# Antibody replacements at the surface of a MoaD/ThiS family protein

The target was a MoaD/ThiS family protein from Maribrevibacterium harenarium.

Target sequence: MTCVKPLIRVSLSKKPACSPSKGVKVVIGVVPMKINVLFFASAKDVFRCAATDVVLEEACTVLALKQQLASQFDVPLAEVEKLRASIDQDFARDEDLVDPQQHREVALFPPVTGG

Starting antibody Fv, numbered sequentially along each chain: VH: QVQLVQSGAEVKKPGASVKVSCKASGYTFSYSSMSWVRQAPGQGLEWMGVIDPDGDTKYAQKLQGRVTMTTDTSTSTAYMELRSLRSDDTAVYYCARIWLGALNVWGQGTTVTVSS VL: DIQMTQSPSSLSASVGDRVTITCRASEDIDDSLSWYQQKPGKAPKLLIYAASYLQTGVPSRFSGSGSGTDFTLTISSLQPEDFATYYCQQYKYGTTFGQGTKLEIK

Here is the predicted structure of the unmutated complex.
Amino acid sequence: MTCVKPLIRVSLSKKPACSPSKGVKVVIGVVPMKINVLFFASAKDVFRCAATDVVLEEACTVLALKQQLASQFDVPLAEVEKLRASIDQDFARDEDLVDPQQHREVALFPPVTGG
Amino acid sequence: QVQLVQSGAEVKKPGASVKVSCKASGYTFSYSSMSWVRQAPGQGLEWMGVIDPDGDTKYAQKLQGRVTMTTDTSTSTAYMELRSLRSDDTAVYYCARIWLGALNVWGQGTTVTVSS
Amino acid sequence: DIQMTQSPSSLSASVGDRVTITCRASEDIDDSLSWYQQKPGKAPKLLIYAASYLQTGVPSRFSGSGSGTDFTLTISSLQPEDFATYYCQQYKYGTTFGQGTKLEIK
């Protein structure tokens, strides 16, 4: 299920490229990559959706991503900051980096007790 | 690549103890809880307990008092010790990493045989 | 404790068939349910989490649905390698596995 307002940063148009034999896709500047952001449990209620795609121009911290999501979805930052995160199903702290060149997915979910 | 590698098979007599190790690699060990699950021959999966990154544990009620789960963060290794073994403790014992309550990575299993 | 009841206990099906396996929780567990596949002599493998999310690397013929107390795992077009036992697991209130469903390929 997609979100009402996905983040849109940089869109690479699929133009007719140079010849395939010399057509190394030369991307000048940033190569924007999609990160699939998933919301679980009460996080779905906070964002009113189950998932969104985010285009990152460069690596950012989990905290910075949370802050951007709070702004883009117009939800209180305090509600977002208390969510736990994972990067590619590996738990992450606010200071850990989401790198669009290496990662595919960030999940946000409430703290859970009992493991 | 996330991987859990368990210690080898054990043969024990009733009344003995067994300690199974589970060495993790490919992720930050101290961020994730570890669950232990066993499976008797021809039977289903039975949850044994969980240890969280802070060392807090919760055990299945039927095993309370006989099981101890620990971790050693310096070696990225989880341990499960089951004491006062009985023949019905014969099973394959698995460690599994918890993500969102699901068990997203499993060890290869350790066969423990209690012969009486 | 929450009881998890799978149906059927076993079934046989042919390659290409659509297969459904159900799991019923004794209490409302929202979407806190996962599905596992276990082949003989192997550890279980996560297929579906949060009732309906497909684990990375799992073929798209697998899908999950449901919330509350009634959940379904579906294989849309059965393949020979899908011979296995399937387990559900709830994780809202501790952890409980279903008793398993053995899928045999005709």

All structures and binding effects here were computed rather than measured, and they may be mistaken.

## The heavy-chain loops near target F40 and F91

The first mutant changed L to T at heavy-chain position 100, in CDR-H3. According to the prediction, it bound about as well as the starting design, which remained the reference (the best design so far, on which each new mutant was built). Leucine and threonine both rested against target strand residues F40 and F109, although the pose shifted. The site apparently tolerated a smaller, more polar side chain.

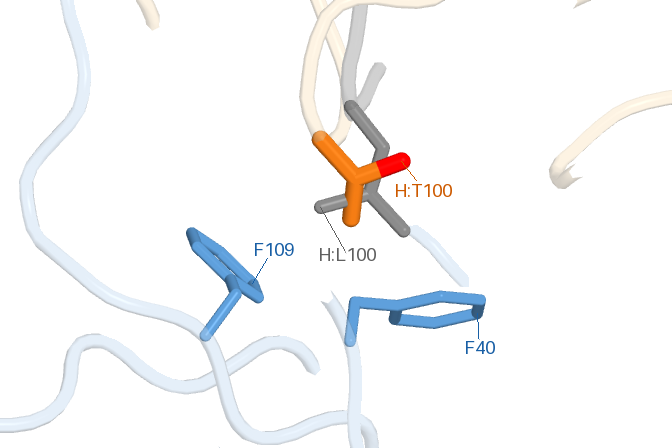
L to T at heavy-chain position 100 beside target F40 and F109, with the old side chain gray, the new one orange and target residues blue. Each close-up shows one of several predicted models, with close polar atoms joined by dashes; a bond that most other predictions lack is treated as absent in the text.

The next replacement was Y to R at heavy-chain position 31, in CDR-H1. Predicted affinity stood above that of the reference, and the arginine was carried forward. Tyrosine had lain against target loop residues F91 and R93. Arginine still touched F91, hydrogen-bonded to its backbone and formed a salt bridge with target D96, which probably outweighed the nearby positive charge of R93. Meanwhile, target D90 gained hydrogen bonds from heavy-chain T28 and lost its salt bridge with heavy-chain R97.

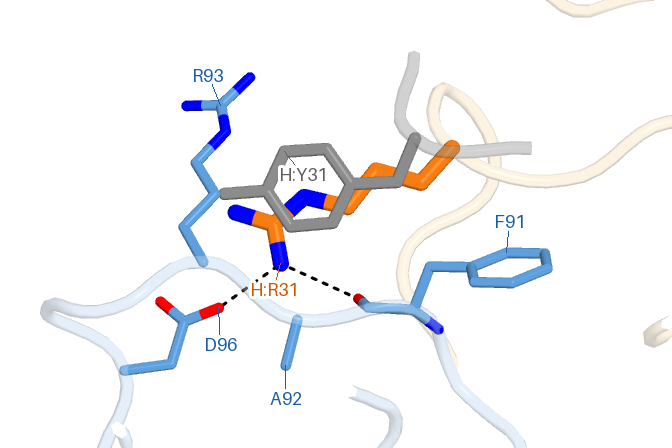
Y to R at heavy-chain position 31, with target F91, A92, R93 and D96.

With R to N at heavy-chain position 31, the modelled association seemed to deteriorate, so arginine stayed. Asparagine preserved the hydrogen bond to the backbone of target F91 but gave up the packing there and the salt bridge with target D96. Heavy-chain T28 also lost a hydrogen bond to target D90. The backbone bond alone appeared insufficient to make a short, neutral side chain competitive.

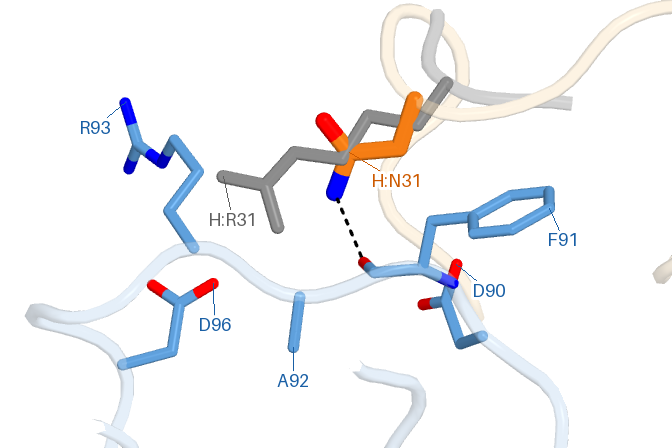
R to N at heavy-chain position 31, with target D90, F91, R93 and D96.

With R to H at heavy-chain position 31 in place, the binder was predicted to underperform the reference. Histidine touched target F91 and hydrogen-bonded to its backbone and to target D90, while heavy-chain T28 lost a bond to D90. The salt bridge with target D96 was again absent. Of the four residues compared here, only arginine made that bridge, suggesting that its length and charge mattered.

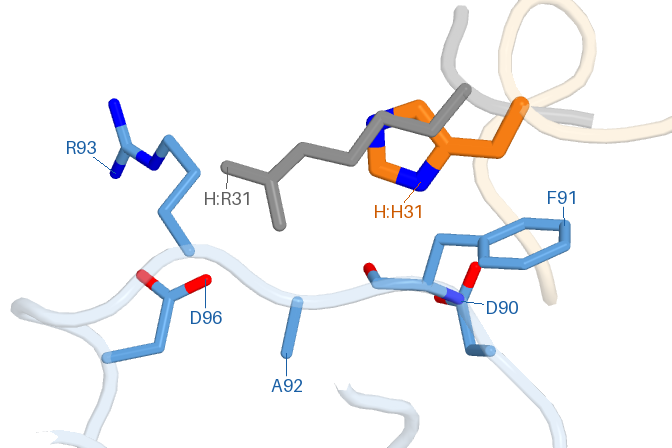
R to H at heavy-chain position 31, with target D90, F91, R93 and D96.

Another mutant carried R to Q at heavy-chain position 97, in CDR-H3. Its computed binding trailed far behind that of the reference. Arginine had donated a hydrogen bond to the backbone of target Q89. The glutamine mutant could not be placed reliably on the target, so its contacts were unknown. The long, charged arginine may have helped position the antibody against this acidic loop.

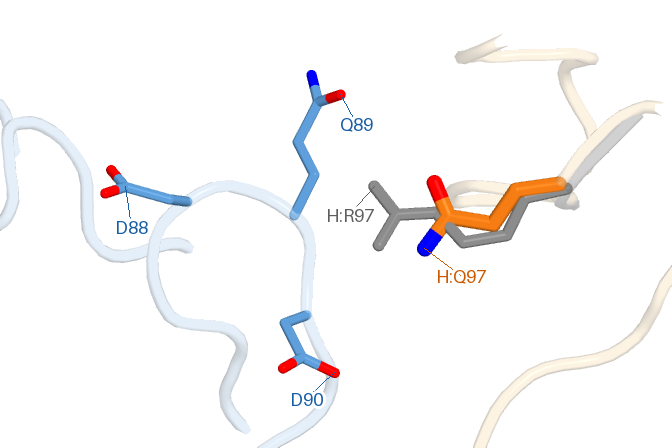
R to Q at heavy-chain position 97, laid onto the earlier design's pose, with target D88, Q89 and D90.

Further along CDR-H3 came W to Y at heavy-chain position 99. According to the prediction, this mutant bound better than the reference, and it took over that role. Tryptophan had contacted target F40, S86, Q89, F91 and A107, with a hydrogen bond to S86. Tyrosine also bonded to S86 and lay against S86, Q89 and F91. The smaller ring may have fitted more comfortably, although the contacts alone did not explain the gain.

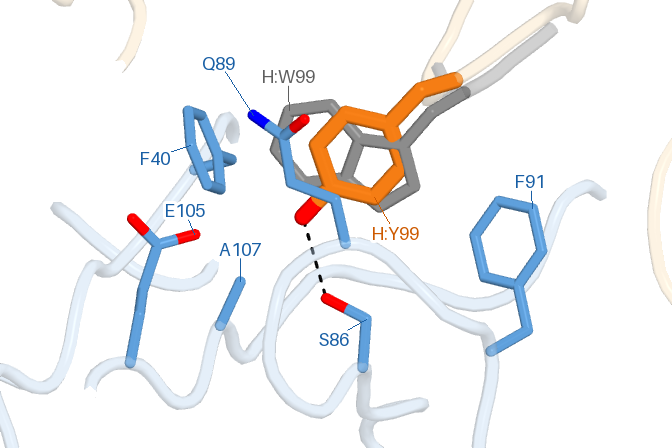
W to Y at heavy-chain position 99, with target F40, S86, Q89, F91 and A107.

## Both chains around target F40 and Q89

One mutant combined P to D at heavy-chain position 53, N to S at heavy-chain position 104 and A to F at light-chain position 50. Its predicted affinity stood above that of the reference, and all three replacements were kept.

Heavy-chain position 53, in CDR-H2, had no lasting target contact before or after. Heavy-chain position 104, in CDR-H3, went from a hydrogen bond with target Q89 to a glancing touch. In CDR-L2, light-chain F50 met target F40 as alanine had, but offered it a whole aromatic ring. Heavy-chain Y99 now also reached F40, and heavy-chain R97 moved its hydrogen bond from the backbone of Q89 to the side chain. This mutant alone could not show which replacement helped.

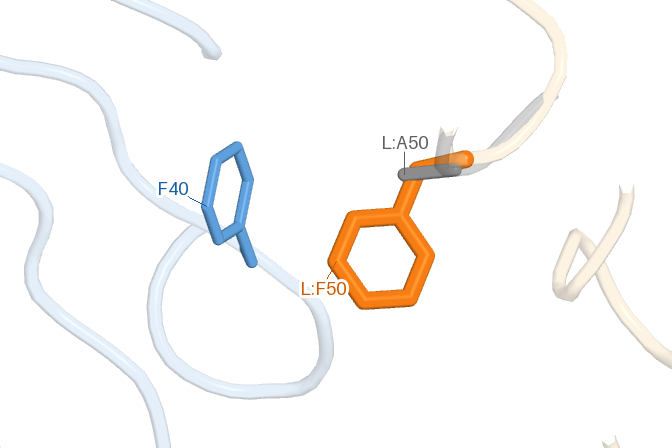
A to F at light-chain position 50, with target F40.

With Q to H at light-chain position 55, in CDR-L2, the computed association seemed to weaken, and glutamine was retained. Both residues hydrogen-bonded to target Q89, so the presence of that bond did not explain the difference. Light-chain Y53 lost contact with target L38, hinting that the stiffer histidine disturbed the neighboring loop.

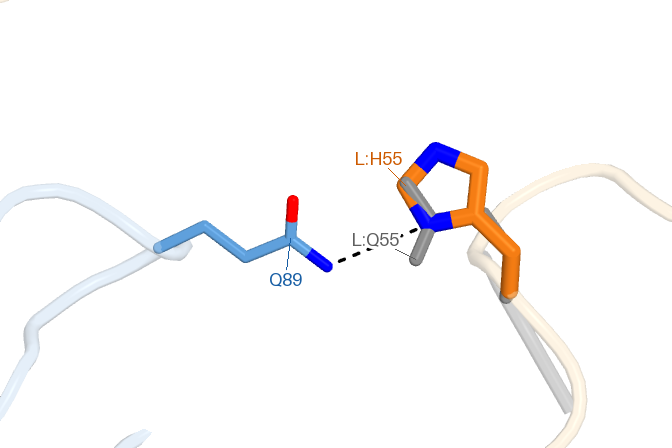
Q to H at light-chain position 55, with target Q89.

With F to A at light-chain position 50, the modelled binder appeared to underperform the reference by a wide margin. Alanine still touched target F40, but heavy-chain Y99 lost its contact with F40, and light-chain Y53 came away from target L38. This reversal isolated one of the three earlier replacements and supported keeping the phenylalanine, whose ring probably held a hydrophobic cluster together around F40.

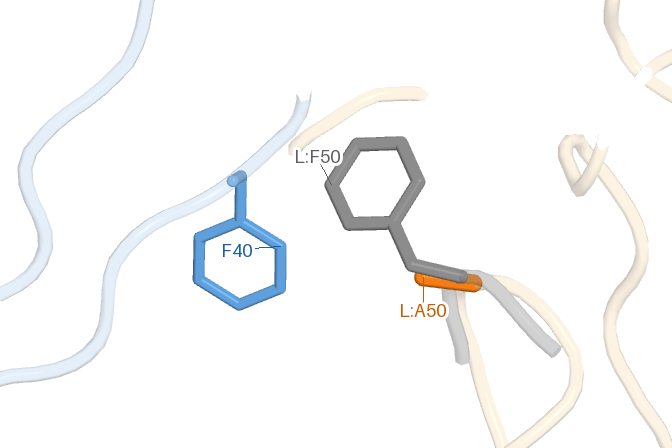
F to A at light-chain position 50, with target F40.

The next mutant joined R to Y at heavy-chain position 31, Y to F at heavy-chain position 99 and D to R at light-chain position 30. Its predicted binding fell far short of the reference, and none of these was kept. Heavy-chain Y31 touched target F91 but lacked the backbone hydrogen bond and the salt bridge with target D96. Heavy-chain F99 preserved the ring's packing but had no hydroxyl for target S86. Light-chain position 30, in CDR-L1, made no persistent contact in either form. The missing polar bonds were a plausible cause, though the three effects could not be separated.

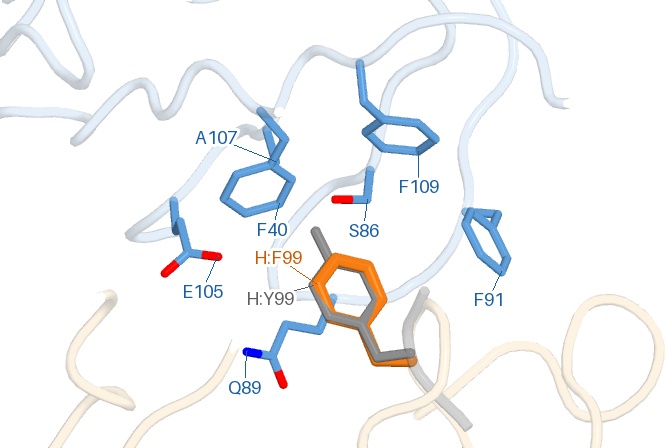
Y to F at heavy-chain position 99, with target residues including F40, S86, Q89 and F91.

## Around the target's D90 loop and E105

Back in CDR-H1, a mutant changed S to I at heavy-chain position 32. According to the prediction, it bound worse than the reference. Serine had only grazed target F91, and isoleucine found no stable partner. Heavy-chain F29 gained packing and a backbone hydrogen bond with target D90, but heavy-chain R31 lost its bonds to target F91 and D96. The branched side chain probably rearranged the loop at its neighbor's expense.

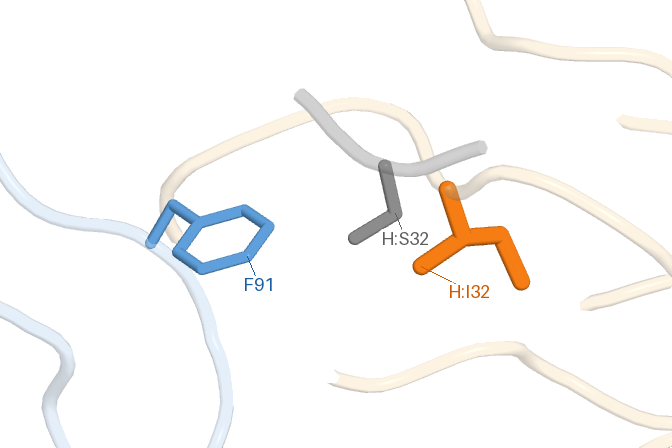
S to I at heavy-chain position 32, with target F91.

After T to S at light-chain position 56, in CDR-L2, expected affinity stood about level with that of the reference, which stayed unchanged. Threonine had just brushed target E105, and serine made no consistent contact. The lost methyl group seemed to matter little at this edge of the interface.

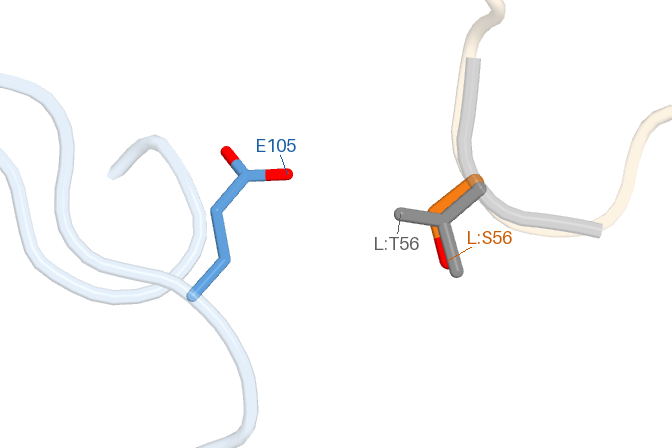
T to S at light-chain position 56, with target E105.

With I to D at heavy-chain position 98, in CDR-H3, the modelled association seemed to improve, and this mutant became the reference. Isoleucine had only skimmed target F91, and aspartate had no regular target contact, so the effect was probably indirect. Heavy-chain R31 gained packing against target D90 and a backbone-to-backbone hydrogen bond with F91. Heavy-chain R97 exchanged a bond to target Q89 for one to the backbone of target D88, while heavy-chain Y99 lost contact with F91. Aspartate may have altered how the two heavy-chain loops settled on the target.

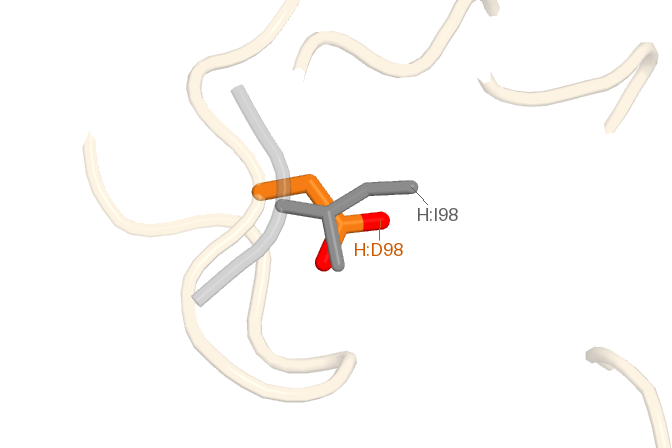
I to D at heavy-chain position 98, with no target residue near enough to be drawn.

With S to Y at heavy-chain position 32 in place, the binder was predicted to underperform the reference greatly. In the current reference, serine hydrogen-bonded to target D90, which tyrosine scarcely touched. Heavy-chain T28 also lost its bonds to D90, and heavy-chain R31 its backbone-to-backbone bond with target F91, although heavy-chain Y99 regained contact with F91. Together with the isoleucine result, this suggested that position 32 had little room for bulk.

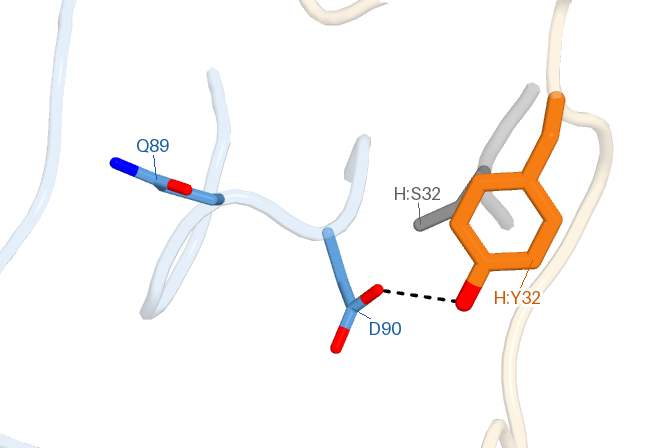
S to Y at heavy-chain position 32, with target Q89 and D90.

## The tyrosines facing target F40

A further mutant carried Y to T at heavy-chain position 99. Its computed binding lagged far behind that of the reference. Tyrosine had spanned target F40, S86 and Q89 and hydrogen-bonded to S86, whereas the threonine mutant yielded no trustworthy pose. Threonine also has a hydroxyl, but it presumably lacked the reach and broad surface of an aromatic ring.

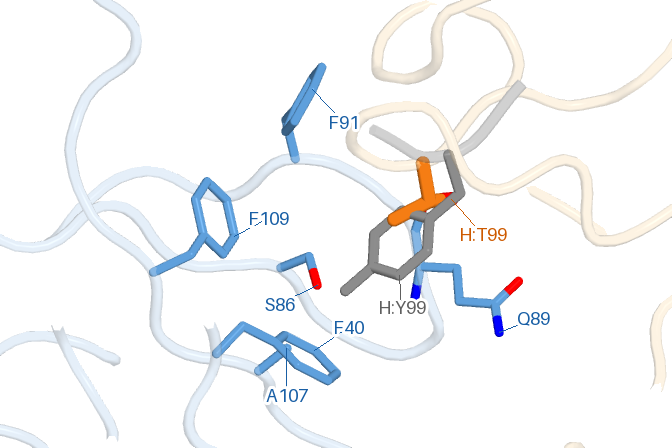
Y to T at heavy-chain position 99, with target residues including F40, S86, Q89 and F91.

In the framework beside CDR-L2, a replacement changed Y to V at light-chain position 49. According to the prediction, this mutant bound far worse than the reference. Tyrosine had leaned against target F40, while valine made no sustained contact. Valine is hydrophobic, but it was apparently too short to fill the space.

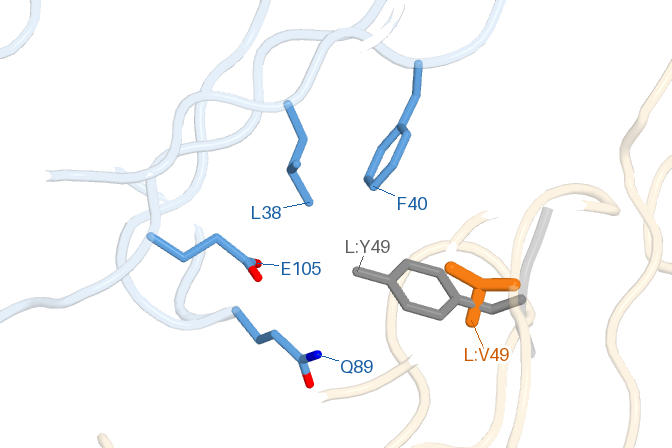
Y to V at light-chain position 49, with target L38, F40, Q89 and E105.

After Y to E at light-chain position 49, predicted affinity stood far below that of the reference, so tyrosine remained. The packing against target F40 gave way to marginal contact with F40 and Q89, and light-chain Q55 lost its hydrogen bond to target Q89. A carboxylate probably suited this nonpolar surface poorly, and both replacements here pointed to a need for the ring.

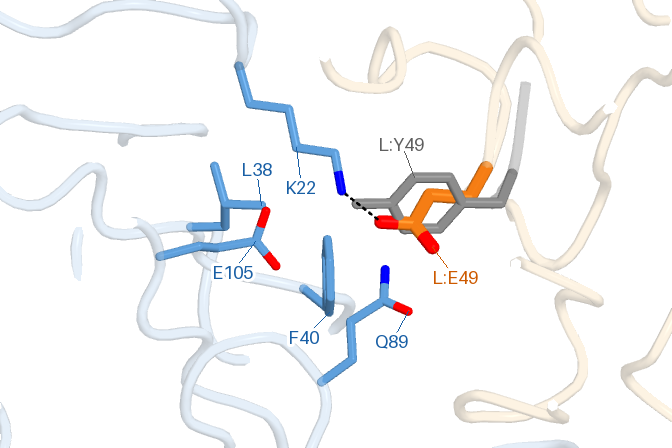
Y to E at light-chain position 49, with target K22, L38, F40, Q89 and E105.

## The interface as a whole

The best design overall was the reference established by I to D at heavy-chain position 98. It differed from the start by heavy-chain R31, D53, D98, Y99 and S104 and light-chain F50. It was predicted to bind far better than the starting design, with a confidently modelled interface.

Final sequence: VH: QVQLVQSGAEVKKPGASVKVSCKASGYTFSRSSMSWVRQAPGQGLEWMGVIDDDGDTKYAQKLQGRVTMTTDTSTSTAYMELRSLRSDDTAVYYCARDYLGALSVWGQGTTVTVSS VL: DIQMTQSPSSLSASVGDRVTITCRASEDIDDSLSWYQQKPGKAPKLLIYFASYLQTGVPSRFSGSGSGTDFTLTISSLQPEDFATYYCQQYKYGTTFGQGTKLEIK

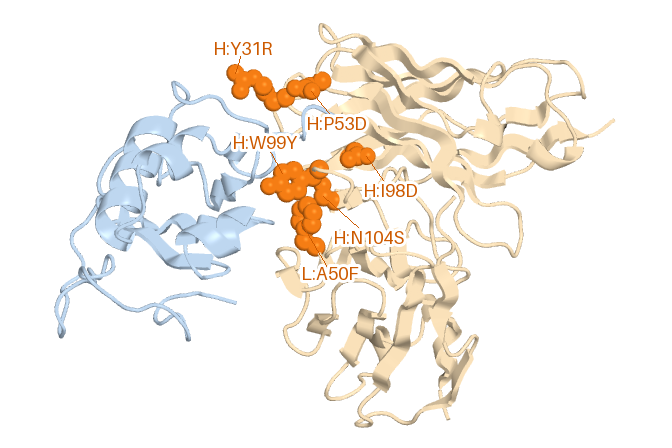
The whole final complex, with the target pale blue, the binder pale orange and the side chains that differ from the start as orange spheres.

The predictions favored an aromatic enclosure around target F40, built from light-chain Y49, F50 and Y53 and heavy-chain Y99. Heavy-chain position 99 did best with tyrosine, which combined a ring with a hydrogen bond to target S86. Heavy-chain L100 covered target F40, F91 and F109, though threonine had been tolerated there in the starting design.

Along the target loop from D88 to D96, the predictions favored polar partners. Heavy-chain position 31 called for a long, positive side chain that reached target D96, and position 32 for a small serine, which joined heavy-chain T28 in bonding to target D90. In the final model, heavy-chain R97 bonded to the backbones of target D88 and Q89 and again formed a salt bridge with D90, while heavy-chain S104 and light-chain Q55 bonded to Q89. Aspartate was preferred to isoleucine at heavy-chain position 98 despite making no lasting contact. Elsewhere, light-chain D31 paired with target K44, but its contribution was never tested.

The predictions argued against small or charged substitutes for the rings at light-chain positions 49 and 50 and heavy-chain position 99, against histidine at light-chain position 55, against bulk at heavy-chain position 32, and against giving up the arginines at heavy-chain positions 31 and 97.